Target, ribosomal RNA large subunit methyltransferase H from Rosistilla: MKIKLVWIGRSKDKNFADLIDQYRKRLSHYCALEISELKELKAGRLSAGELMKKEADLLLRQVADQDLMVLMDERGRQLSSVELSEWIQAKMNIATPRMTLVIGGAWGVDPKVNERADWIWSLSKLTLTHDMARVFLIEQIYRAFTILRGEKYHNE

Starting minibinder, 65 residues: MRNEARGYTLLAEQPAGDSTQMLFRDRDGWLVIVQVDPDGEITLALNVEDPEEVRAAVREVLAAR

The site combines target helices bearing Phe16, Tyr23, Met132, Phe136 and Arg143 with a loop running from Leu123 to Thr129. The binder meets it with four strands and a loop. All structures and outcomes here are computed, not measured, and real binding may differ. Every substitution is in the binder, and each round is built on and compared with the running best.

Round 1. What do L23F in strand 2 and N47Q in the loop do?

Result: The design ranks far worse. Phe23 reaches beyond target Met132 to Phe16 and Val135, and Gln47 adds hydrogen bonds to target Glu139, Gln140 and Arg143. However, binder Ile33 and Leu46 both lose target Leu128, so the larger side chains may disturb the neighbouring fit.

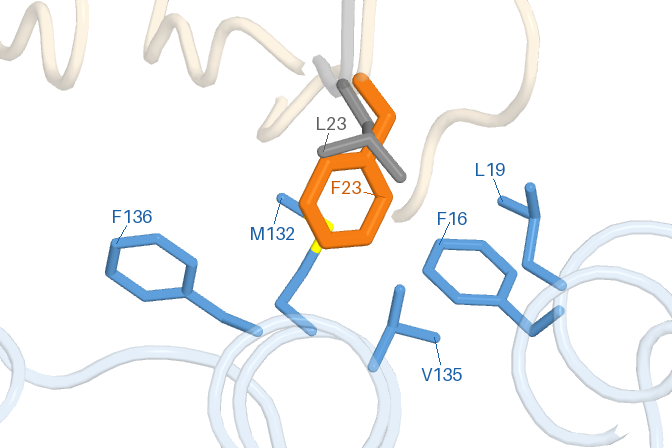
L23F near target Phe16, Met132 and Val135, with the old side chain gray, the new one orange and target residues blue. The close-ups each come from a single predicted structure, whose polar contacts are dashed; the discussion ignores those that don't recur across predictions.

Round 2. How does W30F in strand 3 fare?

Result: It ranks better and becomes the running best. Like tryptophan, Phe30 lies against target Arg143, and it also reaches Tyr153. The smaller ring may sit more easily beside the long arginine side chain.

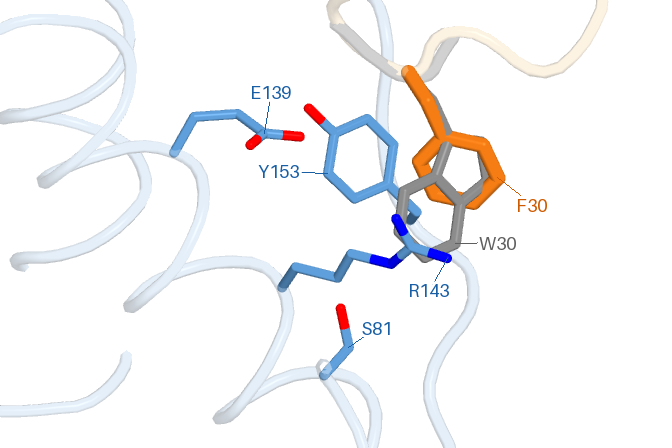
W30F with target Arg143 and Tyr153.

Round 3. What follows from Q21L in strand 2 and L46P in the loop?

Result: The pair ranks better and is carried forward. Position 21 gives up hydrogen bonds to the backbone of target Thr127 and Thr129, and the leucine nestles against hydrophobic Leu128 and Met132. Pro46 keeps target Ser124, exchanges Leu128 for Leu123, and may stiffen the binder's loop. Either substitution could account for the gain.

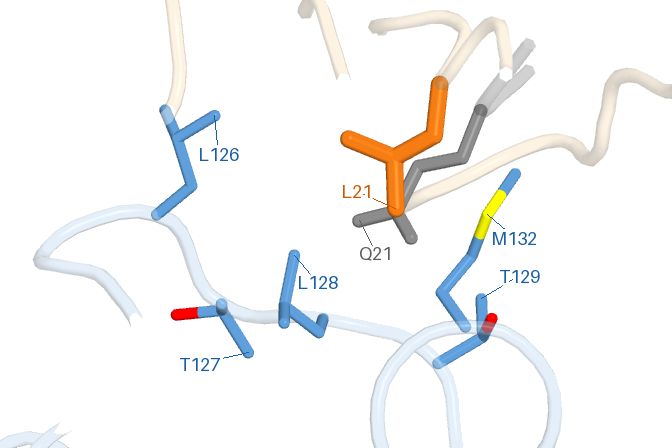
Q21L with target Thr127, Leu128, Thr129 and Met132.

Round 4. What about P15R in strand 1 with P46L in the loop?

Result: This variant ranks far worse. Position 15 only grazes target Thr129 with either side chain. Leu46 gains target Leu126 and Leu128 but loses Leu123, and the backbone of binder Gly29 loses its hydrogen bonds to target Tyr23 and Arg26. Both substitutions remove a proline, so lost rigidity is a plausible cause.

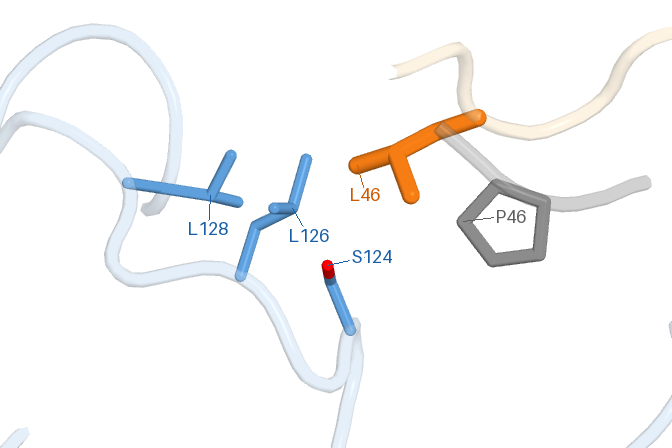
P46L with target Ser124, Leu126 and Leu128, the old binder overlaid on the new pose.

Round 5. How do Q14I in strand 1 and A45Y in the loop compare?

Result: They rank far worse, and the binder shifts on the target. Isoleucine cannot make Gln14's hydrogen bonds to target Thr129 and Asp131, and lies instead by Asp13, Asn15 and Phe16. Where Ala45 touched only target Phe136, tyrosine also meets Leu126, Leu128 and Met132. Lost polar anchoring or added bulk could explain the move.

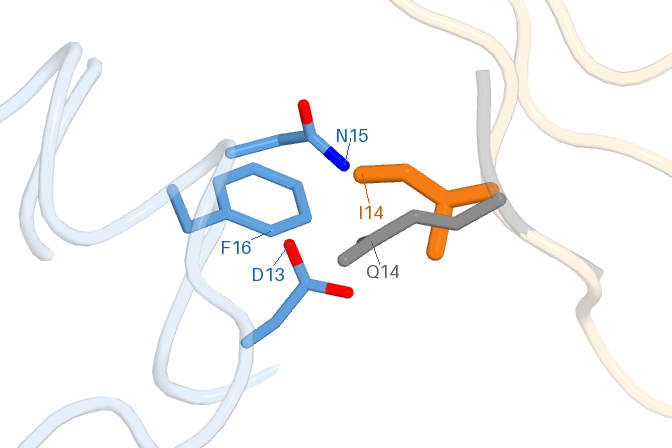
Q14I with target Asp13, Asn15 and Phe16, the old binder superimposed on the new pose.

Round 6. What happens with L31A in strand 3 and N47D in the loop?

Result: Again the design ranks far worse, with an altered pose. Ala31 keeps target Tyr23 but loses leucine's contacts with Val135 and Glu139, along with backbone hydrogen bonds to Glu139 and Arg143. In the running best, Asn47 hydrogen-bonds to target Leu79, Ser81, Gln140 and Arg143. Aspartate, whose side chain cannot donate a hydrogen bond, retains only the bond to Ser81. Either loss could matter.

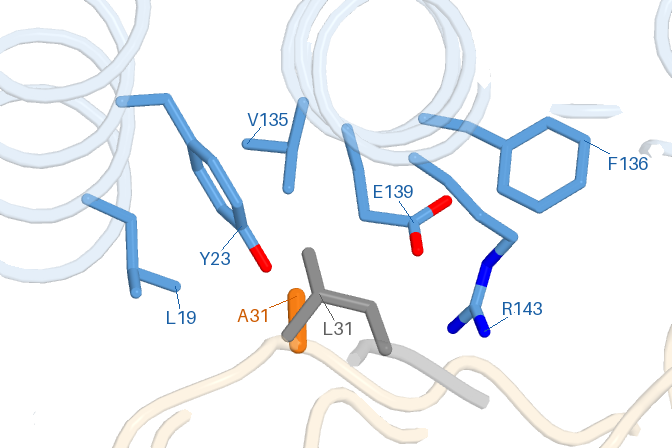
L31A with target Tyr23, Val135, Glu139 and Arg143.

Round 7. Where do I33L in strand 3 and T43I in strand 4 leave the design?

Result: It ranks worse. Position 33 still touches target Leu128, Met132 and Phe136, and position 43 still touches Leu126. Binder Leu31 loses target Val135, but the contacts offer no clear explanation.

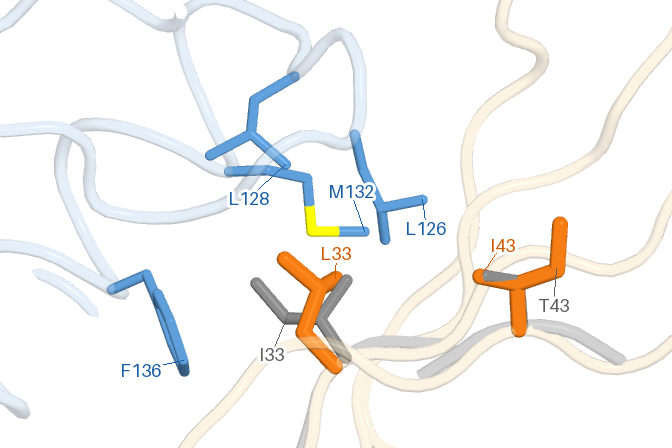
I33L and T43I with target Leu126, Leu128, Met132 and Phe136.

Round 8. What is the effect of L21Q in strand 2 with Q35E in strand 3?

Result: The ranking is about the same, and the running best stays. Gln21 restores hydrogen bonds to the target loop's backbone while keeping Leu128 and Met132. Glu35 rests against target Leu126, as glutamine did. Position 21 seems to accept either chemistry, which hints that Pro46 drove the gain in round 3, though Q35E clouds the comparison.

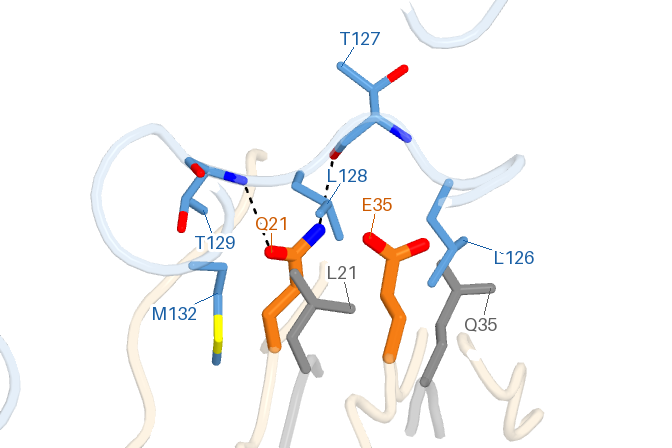
L21Q and Q35E with target Leu126, Thr127, Leu128, Thr129 and Met132.

Round 9. How does the design respond to Q14T in strand 1 and P46T in the loop?

Result: It ranks worse. Thr14 touches target Thr129 and Met132, but loses Phe16 and the hydrogen bonds to Thr129 and Asp131, perhaps because it is too short. Thr46 leaves target Leu123 and Ser124 for Phe136. The blame cannot be divided between them.

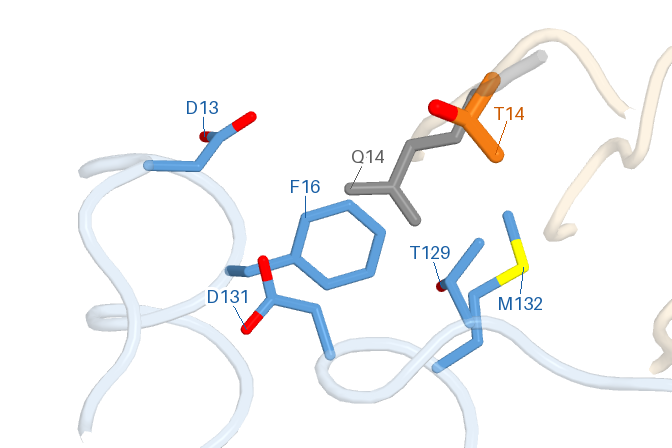
Q14T with target Phe16, Thr129, Asp131 and Met132.

Round 10. What does I33L do alone?

Result: It ranks about level and is not kept. Leucine covers the same hydrophobic patch as isoleucine, formed by target Leu128, Met132 and Phe136. Binder Leu31 again loses target Val135, while binder Asp28 gains a salt bridge to target Lys152. The drop in round 7 therefore probably came from T43I, alone or in combination.

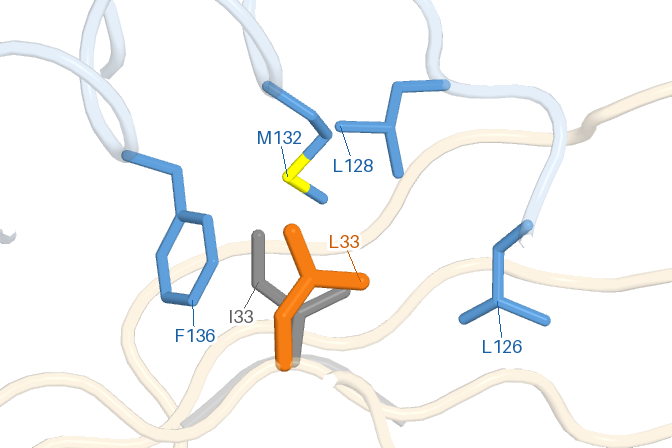
I33L with target Leu128, Met132 and Phe136.

Round 11. What comes of M22T in strand 2 and N47H in the loop?

Result: The pair ranks far worse. Position 22 merely brushes target Met132 before and after. His47 makes no consistent contact with the target, so asparagine's whole hydrogen-bond network disappears. A ring that fits this polar site poorly is the likelier cause, although M22T could affect the binder's fold.

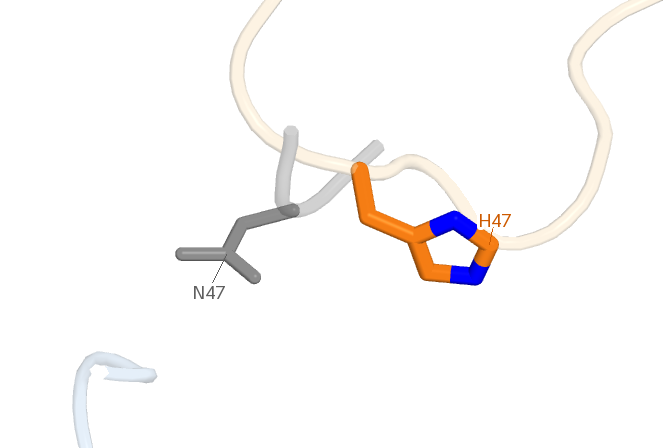
N47H, with the old binder overlaid on the new pose and no target residue near enough to draw.

Round 12. How does S19A in strand 2 rank?

Result: It ranks much the same, leaving the running best in place. Neither serine nor alanine holds a contact with the target, so removing the hydroxyl appears to cost little.

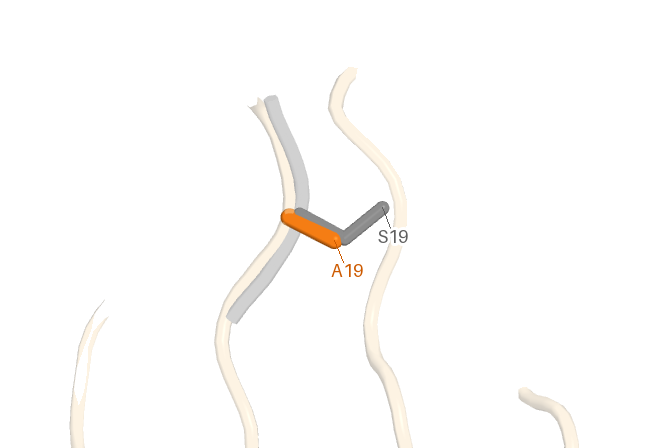
S19A, with no target residue close enough to show.

Round 13. And A45N in the loop?

Result: This one ranks worse. Asn45 touches target Phe136 just as alanine did, but the binder loses hydrogen bonds elsewhere, to target Asn15, Gln22 and Arg26. A larger, polar side chain against that aromatic ring may unsettle the fit.

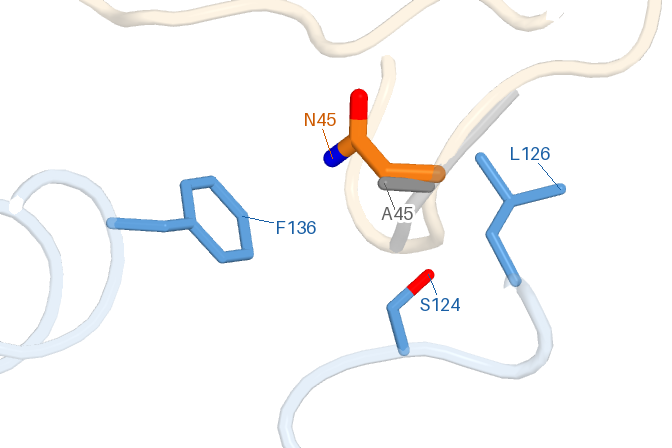
A45N with target Ser124, Leu126 and Phe136.

Round 14. What happens when S19A is paired with D28R, in the loop before strand 3?

Result: The design ranks better, and both substitutions join the running best. Ala19 stays clear of the target and made no difference alone, which points to D28R. Yet Asp28 lay against target His154, whereas Arg28 only skims Arg26, and binder Gly29 loses its backbone bond to that residue. The contacts do not explain the gain.

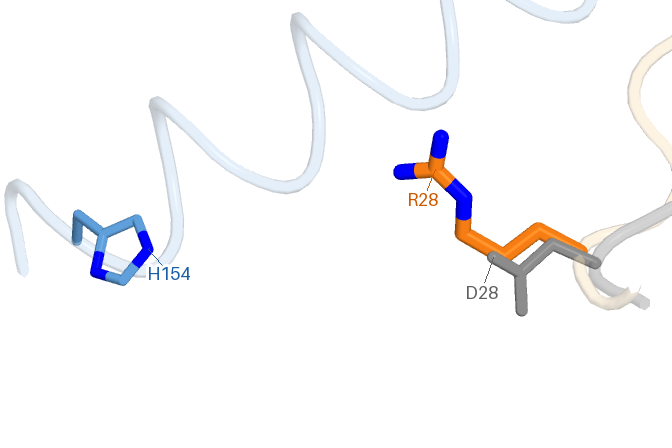
D28R with target His154.

Round 15. What does I33A in strand 3 do?

Result: It ranks far worse. Isoleucine covered target Leu128, Met132 and Phe136, while alanine makes only glancing contact with Leu126 and Phe136. Since leucine was tolerated here, the patch appears to need hydrophobic bulk more than one exact shape.

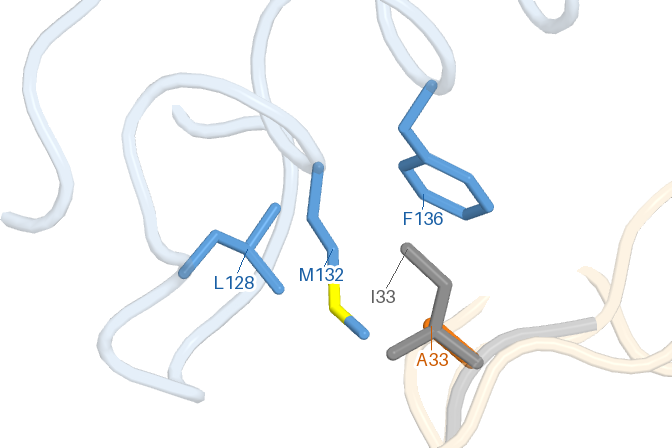
I33A with target Leu128, Met132 and Phe136.

Round 16. How do L23Y in strand 2 and G29I in strand 3 fare?

Result: Together they rank far worse. Binder Tyr23 extends beyond target Met132 to Phe16, Val135 and Phe136, and hydrogen-bonds to the target backbone. Ile29 keeps glycine's backbone bond to target Tyr23 and adds contact with Arg26. Elsewhere, binder Leu11 loses its bond to target Asn15, and binder Leu31 loses target Val135. The ring may crowd the interface, or the backbone may need glycine's flexibility.

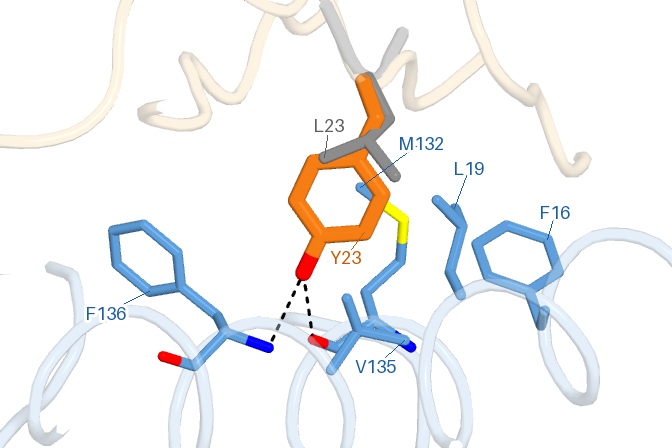
L23Y with target Phe16, Met132, Val135 and Phe136.

The overall best comes from round 14 and carries S19A, Q21L, D28R, W30F and L46P. It ranks far better than the start, and its interface is predicted with confidence.

Final sequence: MRNEARGYTLLAEQPAGDATLMLFRDRRGFLVIVQVDPDGEITLAPNVEDPEEVRAAVREVLAAR

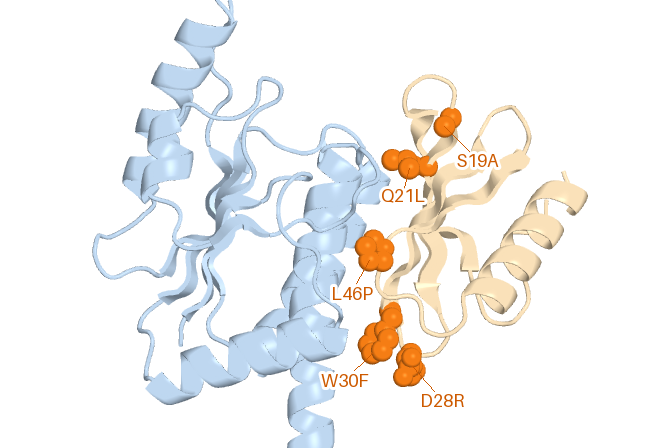
The final complex, with the target pale blue, the binder pale orange and side chains that differ from the start as orange spheres.

For this target, the predictions favor a hydrophobic centre of moderately sized side chains. Binder position 33 needs isoleucine or leucine against target Leu128, Met132 and Phe136, supported by binder Leu23, Leu31 and a small Ala45. Position 21 appears to take leucine or glutamine. Position 30 does better with phenylalanine than tryptophan beside target Arg143, and arginine is favored at 28 for unclear reasons.

Around that centre, the predictions favor binder Gln14 bonding to target Thr129 and Asp131, binder Pro46 beside target Leu123 and Ser124, and binder Asn47 bonding to target Leu79, Ser81, Gln140 and Arg143. They argue most directly against alanine at 33 and asparagine at 45. Paired substitutions also caution against aromatic rings at 23 or 45, shrinking Leu31, isoleucine at 29 or 43, and replacing Gln14, Pro46 or Asn47.